# A minibinder against a Sphingosinicellaceae heme oxygenase

The target was a biliverdin-producing heme oxygenase from Sphingosinicellaceae.

Target sequence: MTETALGAFSTVAMNPSLRHELRVATADVHARLHLHAGLAAVAAERIDVSGYRQLLLRLYGFYLPFENAAGLEPVRSGWLATDLTALATPESRLATAALCATLPRLDSPQAVLGAMYVVEGSALGGRGLARQLNCILGDATLSGRRFFASDGVDTGRAWRAFVDRIDRVANRDRKIVIDAAIETFCCFETWMDGWEAAGNA

Starting binder: MLTKKQKKYLEKLIKKYYKELVEEEKKEGIKYNSYELQQKIIEKLAKEYNYDDVMDFYVYLLEKYDEFLDYFDKLR

The two are predicted to dock like this:
Amino acid sequence: MTETALGAFSTVAMNPSLRHELRVATADVHARLHLHAGLAAVAAERIDVSGYRQLLLRLYGFYLPFENAAGLEPVRSGWLATDLTALATPESRLATAALCATLPRLDSPQAVLGAMYVVEGSALGGRGLARQLNCILGDATLSGRRFFASDGVDTGRAWRAFVDRIDRVANRDRKIVIDAAIETFCCFETWMDGWEAAGNA
Amino acid sequence: MLTKKQKKYLEKLIKKYYKELVEEEKKEGIKYNSYELQQKIIEKLAKEYNYDDVMDFYVYLLEKYDEFLDYFDKLR
Repeated sequence: MTETALGAFSTVAMNPSLRHELRVATADVHARLHLHAGLAAVAAERIDVSGYRQLLLRLYGFYLPFENAAGLEPVRSGWLATDLTALATPESRLATAALCATLPRLDSPQAVLGAMYVVEGSALGGRGLARQLNCILGDATLSGRRFFASDGVDTGRAWRAFVDRIDRVANRDRKIVIDAAIETFCCFETWMDGWEAAGNA
Repeated sequence: MLTKKQKKYLEKLIKKYYKELVEEEKKEGIKYNSYELQQKIIEKLAKEYNYDDVMDFYVYLLEKYDEFLDYFDKLR
């Protein structure tokens, strides 16, 4: 007899939720990002401080222009800057960090919402990676890992609040949200491929 | 949002899957790190349950996984 308590989680979905459609539509690019060499090195506890600094610089180069273009508060770029400082990264490297110029279209509230699906989902996945950094940062503090740990913010509560916004999207706007999420993942993937760019000293 | 009953059942299921993974480690002569354990538990859930429901489990796991991992590390 199959356990019915978890079956009670599962409801028969007559109309797939936008949350479900987003997951299906982004599954392939999400799977490819799990294979990203820098992120995989964190997951495997193989990254060293130099590689981690490069990974954070690449993430900073995406989130800074992304948050500006989306009209968002610079929360994640702020965490990244703080982490880089904690890793003794010279201020000149932050000031000259390569910035992503190929951003998703962010020209409507629905497009921004779709892009935020990528950001909020990444926050959930990043919490699993924060512990893997103990090998280079120790286990006592958030110093150097605020981005991956979401600075200790209750990511579950943040995700639930975000899902509520997703659930309120009108059916006619669903495609805009889905397309923006796919585009954001793809832009991020393309940008992150360059994380070990020449000039890494 | 998960009910108390659902959370309690999920905790029992996580313990079951963790024990299965420990037996696999012994059989295969390997040791999974914390991230690998988390991902494999999610994979086991996804094989038996609707993926949308697994996302709610995933949120719960993220909130509680380090607690469960610490508990299980004492039992190893």

All structures and binding effects described here were predicted from computer models of the interface, and none was measured.

## The loops and the faces of helices 2 and 3

The first mutant changed binder Met1 to Asp, Tyr9 to Lys and Asn33 to Ser. Met1 had rested on target Arg160 and Tyr9 on target Ala5, while Asn33 had hydrogen-bonded to target Gln132 and the backbone of Ala43. The predicted result was poorer binding than the starting design, which remained the incumbent. The mutant could not be placed reliably on the target, and no single substitution could be blamed.

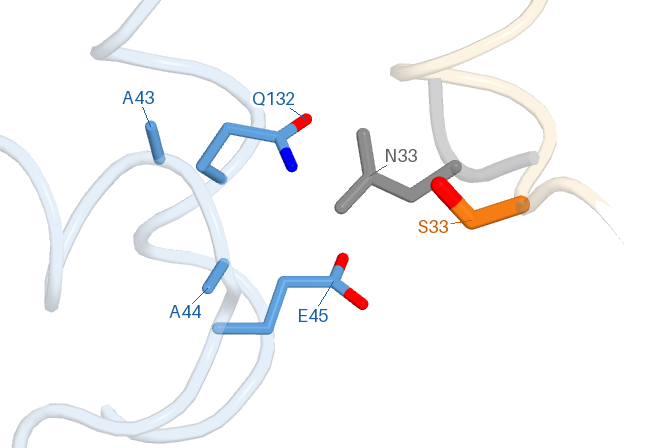
Asn33 to Ser, overlaid on the earlier pose near target Ala43, Ala44 and Gln132, with the old side chain gray, the new one orange and target residues blue. Dashes in these pictures mark polar contacts in a single prediction; the discussion ignores those that don't recur across predictions.

Binder Asn33 to Ala was evaluated alone, removing the amide that bonded to target Ala43 and Gln132. This mutant was predicted to bind far more loosely than the incumbent, and it too lacked a dependable pose. Alanine's side chain cannot form hydrogen bonds and serine has less reach than asparagine, so both results suggested that the amide helped anchor this loop in the starting arrangement.

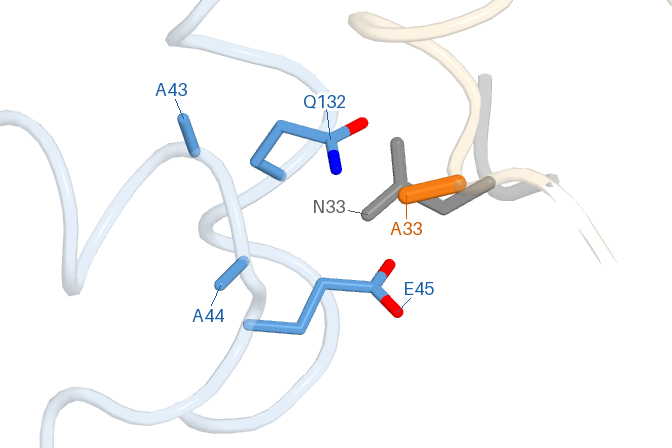
Asn33 to Ala, overlaid on the earlier pose beside target Ala43, Ala44 and Gln132.

In binder helix 3, Val59 lay against target Gly156 and Trp159. With Val59 to Leu applied, predicted binding was greatly reduced, and no trustworthy pose emerged. Glycine lets a partner helix approach closely, so the longer leucine probably exceeded the available room.

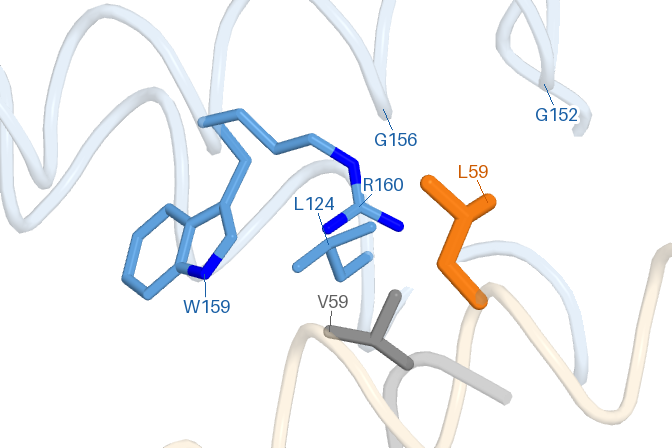
Val59 to Leu, with target Leu124, Gly156, Trp159 and Arg160.

Binder Leu62 to Met altered a side chain that touched target Leu124 and Arg127. Against the incumbent, the mutant roughly tied on predicted affinity and was not adopted. Methionine kept the contact with Arg127 but left Leu124. A flexible hydrophobic chain apparently served about as well as a branched one here.

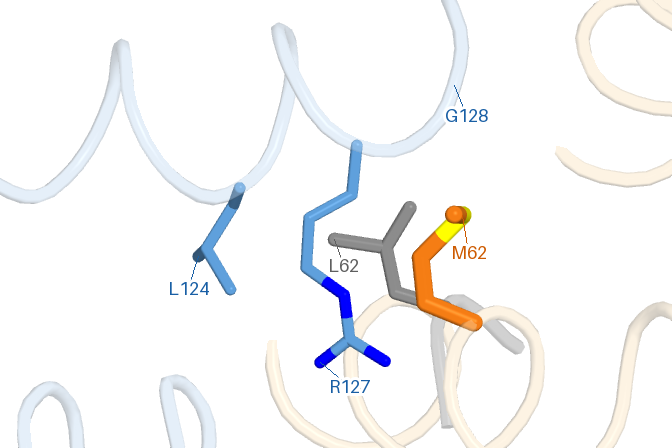
Leu62 to Met, with target Leu124, Arg127 and Gly128.

Another mutant combined binder Gln6 to Trp, Tyr35 to Met and Tyr49 to Val. Gln6 had touched target Phe9, and Tyr49 had grazed target Leu6. Tyr35 had nestled among target Ala43, Gly128, Leu129 and Gln132, its backbone hydrogen-bonding to the last. The substitutions made predicted binding weaker and left the pose uncertain. Losing the broad ring of Tyr35 was a plausible cause, although it was never tested alone.

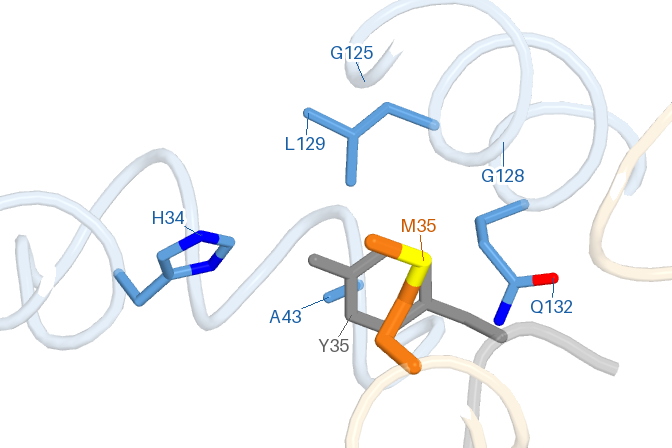
Tyr35 to Met, with target Ala43, Gly128, Leu129 and Gln132.

## Around target Phe9

Binder Leu2 to Ala shortened a residue that leaned on target Phe9. The prediction was that binding was essentially unaffected, so the incumbent stood. Alanine made no lasting contact and the binder shifted on the target, suggesting that this contact near the chain's end was dispensable.

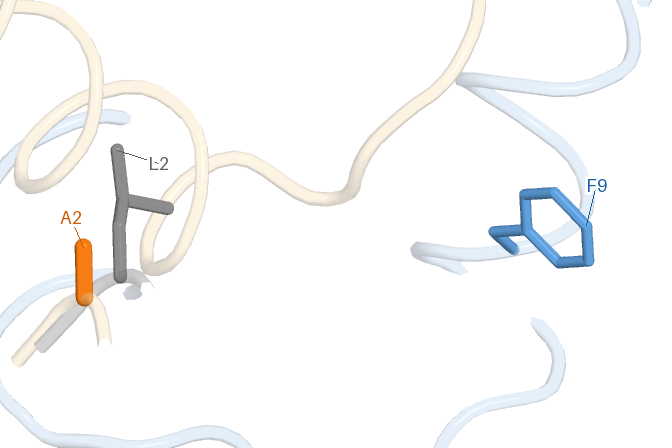
Leu2 to Ala, beside target Phe9.

Binder Asp52 to Glu and Asp53 to Glu were evaluated together. Asp52 had only brushed target Ser17 and His20, while Asp53 had touched target Phe9. The mutant was predicted to bind about as tightly as the incumbent and was set aside. Glu52 hydrogen-bonded to target Ser17 and lay against Arg19; Glu53 kept Phe9 and bonded to the backbone of target Ser10. These additions brought no evident gain, perhaps because exposed hydrogen bonds compete with water and longer side chains cost more to immobilize.

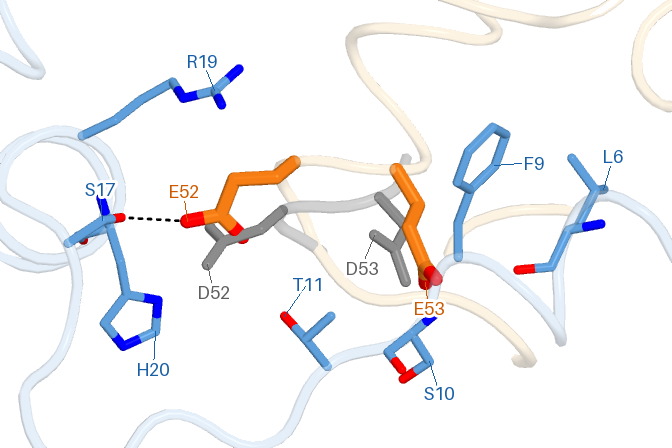
Asp52 to Glu and Asp53 to Glu, with target Phe9, Ser10, Ser17, Arg19 and His20.

## Along the target helices bearing Leu124 and Trp159

The next mutant paired binder Met55 to Asn with Phe72 to Met. Met55 had lain on target Trp159, whereas Phe72 had no regular contact with the target. With both applied, predicted binding was enhanced, and the mutant became the incumbent. Asn55 touched target Leu124 as well as Trp159, while Met72 stayed clear of the target.

The binder had also shifted. Its Tyr35 gained a hydrogen bond to the backbone of target Gly125, and its Asp52 backbone bonded to target Arg23, which binder Tyr51 no longer touched. Binder Asn33 exchanged its hydrogen bonds for contact with target Ala44, so those bonds were not needed in every pose. The shorter residue at 55 may have let helix 3 settle differently, but an indirect effect of Met72 could not be excluded.

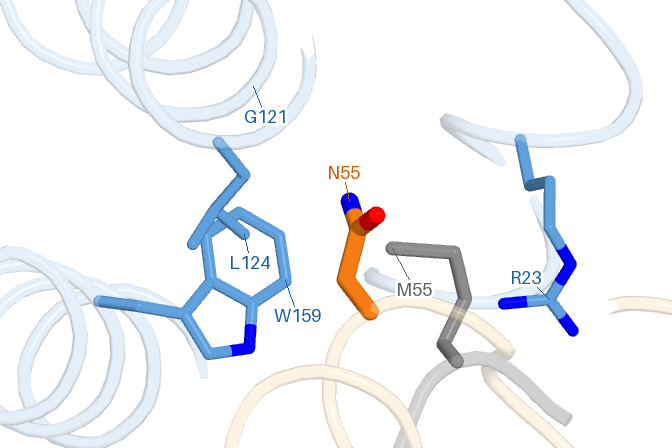
Met55 to Asn, with target Arg23, Gly121, Leu124 and Trp159.

Binder Tyr58 to Leu was combined with Glu63 to Asp. Tyr58 had covered target Leu124, and Glu63 had formed a salt bridge with target Arg160 while lying near the like-charged Asp154. Against the incumbent, the mutant lost heavily on predicted affinity. Leu58 still touched Leu124, and Asp63 kept the bridge while escaping Asp154, although binder Asp53 stopped resting on target Arg23. These contacts hardly explained so large a loss; the smaller surface of leucine or shorter reach of aspartate may have mattered.

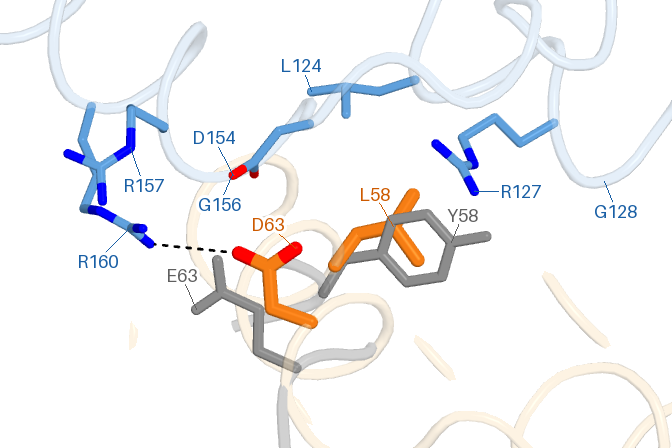
Tyr58 to Leu and Glu63 to Asp, with target Leu124, Asp154 and Arg160.

Binder Gln38 to Arg changed a helix 2 residue that had made no consistent contact with the target. The substitution made predicted binding stronger and was carried forward. Arg38 hydrogen-bonded to target Gln132 and the backbone of Gly128, and binder Ser34 gained a bond to Gln132. Arginine's length and hydrogen-bond donors apparently outweighed repulsion from nearby target Arg131. As the only substitution, it could be credited with the gain.

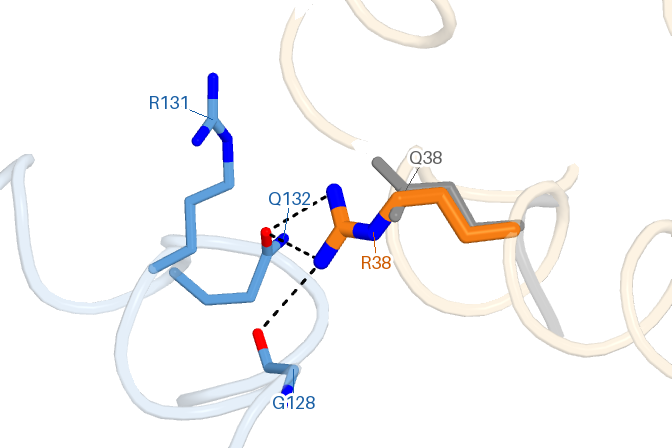
Gln38 to Arg, with target Gly128, Arg131 and Gln132.

Binder Asn55 to Met, a reversion, came with Asp73 to Ser. Asn55 had touched target Leu124 and Trp159, and Asp73 had formed a salt bridge with target Arg131. The predicted result was far poorer binding. Met55 touched only Trp159, Ser73 lost hold of the target, and the pose moved. Some starting contacts returned, including the bond from binder Asn33 to target Ala43, while binder Arg38 lost its bond to Gln132. This was consistent with Asn55 supporting the newer pose, but the broken salt bridge could equally have been responsible.

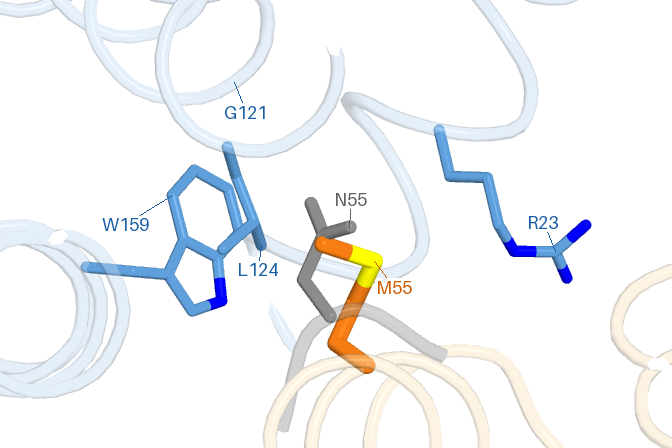
Asn55 to Met, with target Arg23, Gly121, Leu124 and Trp159.

Binder Glu63 to Trp was evaluated alone, removing the acid that paired with target Arg160 and lay near Asp154. The mutant was predicted to bind much more loosely than the incumbent, and no reliable pose was found. A bulky, neutral ring probably suited this charged patch poorly. Since the Asp63 mutant had also fared badly, length might have mattered as well as charge.

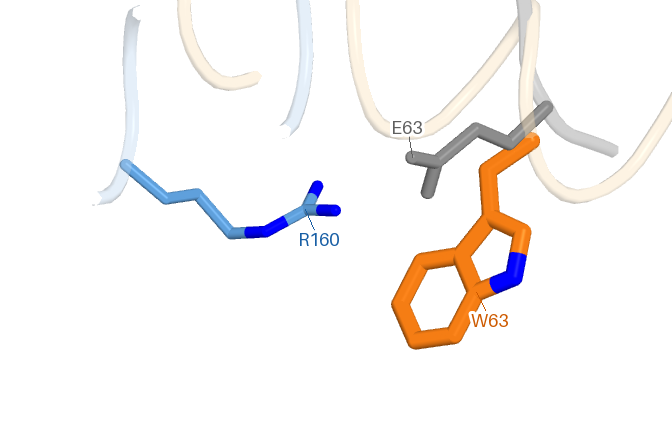
Glu63 to Trp, overlaid on the earlier pose beside target Arg160.

## The start of helix 3 and the preceding loop

A further mutant carried binder Tyr9 to Glu, Asn50 to Gly and Val59 to Ala. In the incumbent, neither Tyr9 nor Asn50 engaged the target steadily, while Val59 met target Leu124, Gly156 and Trp159. With these applied, predicted binding was enhanced, and all three passed into the new incumbent.

Glu9 stayed off the target, the Gly50 backbone hydrogen-bonded to target Ser10, and Ala59 kept valine's partners. Binder Leu62 gained contact with target Arg127, and Glu63 moved clear of target Asp154, though binder Asp53 lost a salt bridge to target Arg19. A better fit for alanine would agree with the leucine result at 59, but glycine's freedom to reshape the loop offered another explanation.

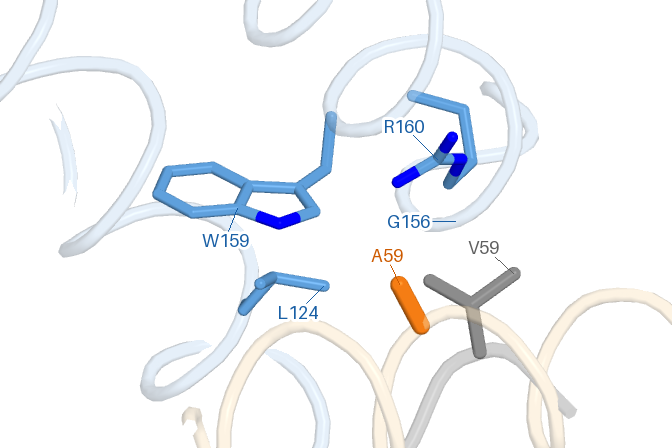
Val59 to Ala, with target Leu124, Gly156, Trp159 and Arg160.

Binder Tyr51 to Val was paired with Asp56 to Trp. Tyr51 had skimmed target Ser10, while Asp56 had formed a salt bridge with target Arg19 and a hydrogen bond with Trp159. The mutant approximately tied with the incumbent on predicted affinity and was not retained. Val51 touched target Phe9, and Trp56 lay against Phe9 and Arg160. Binder Ala59 and Tyr60 also reached Arg160, and Glu63 met target Arg157, but Asn55 left Trp159. The new packing seemingly offset the lost polar bonds.

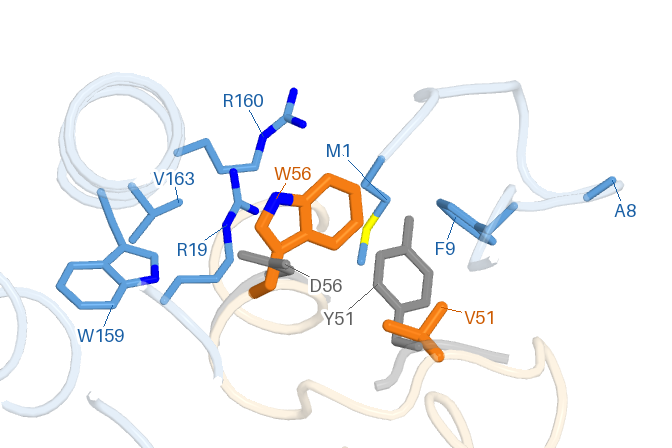
Asp56 to Trp and Tyr51 to Val, with target Phe9, Arg19, Trp159 and Arg160.

Binder Asp56 to Gly removed the same bonds to target Arg19 and Trp159. It made predicted binding weaker, and the incumbent stayed. Gly56 scarcely reached Trp159, and a new contact between binder Glu63 and target Arg157 did not compensate. Unlike tryptophan, glycine offered no replacement surface, and it may also have loosened the helix.

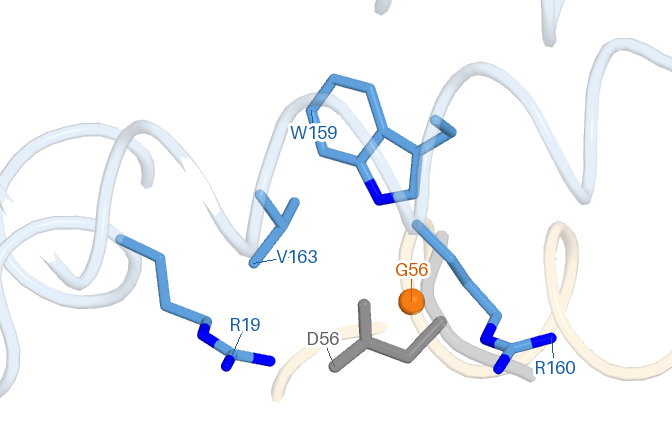
Asp56 to Gly, with target Arg19, Trp159, Arg160 and Val163.

## What the target asked of a binder

The best design carried Tyr9 to Glu, Gln38 to Arg, Asn50 to Gly, Met55 to Asn, Val59 to Ala and Phe72 to Met. It was predicted to bind far better than the starting design, and its interface was modelled with confidence.

Final binder: MLTKKQKKELEKLIKKYYKELVEEEKKEGIKYNSYELRQKIIEKLAKEYGYDDVNDFYAYLLEKYDEFLDYMDKLR

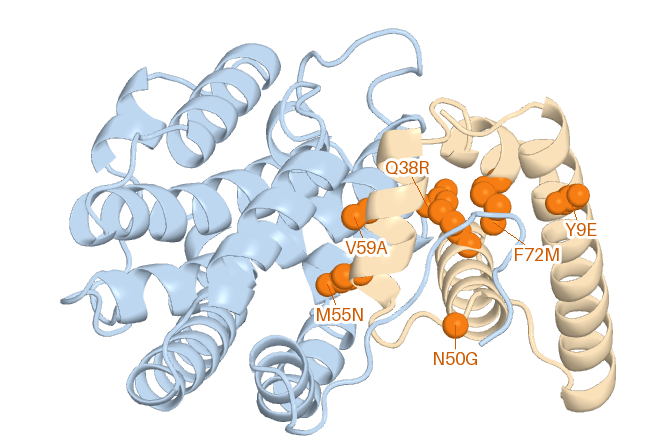
The final complex, with the target pale blue, the binder pale orange and side chains that differ from the start as orange spheres.

The predictions favored compact residues against target Leu124, Gly156 and Trp159: Asn at binder position 55 and Ala at 59, flanked by Tyr58 and a hydrophobic residue at 62. Along target Gly128 and Gln132, they favored the Tyr35 ring and the long hydrogen-bond donor Arg38, with Asn33 in the adjoining loop. Of these gains, only that of Arg38 was isolated.

The preferred design also met the target's arginines with acids: binder Asp56 paired with Arg19, Asp53 with Arg23, and Asp70 and Asp73 with Arg131. Its Gly50 backbone reached target Ser10. Glu was the best residue tried at binder position 63, although its bridge to Arg160 was not among the final contacts.

Among single substitutions in the binder, the predictions argued against Ala at 33, Leu at 59, Trp at 63 and Gly at 56. Extra contacts around target Phe9 and Ser17 brought no predicted advantage, so the models favored a close fit along the target's helices over added contacts at the rim.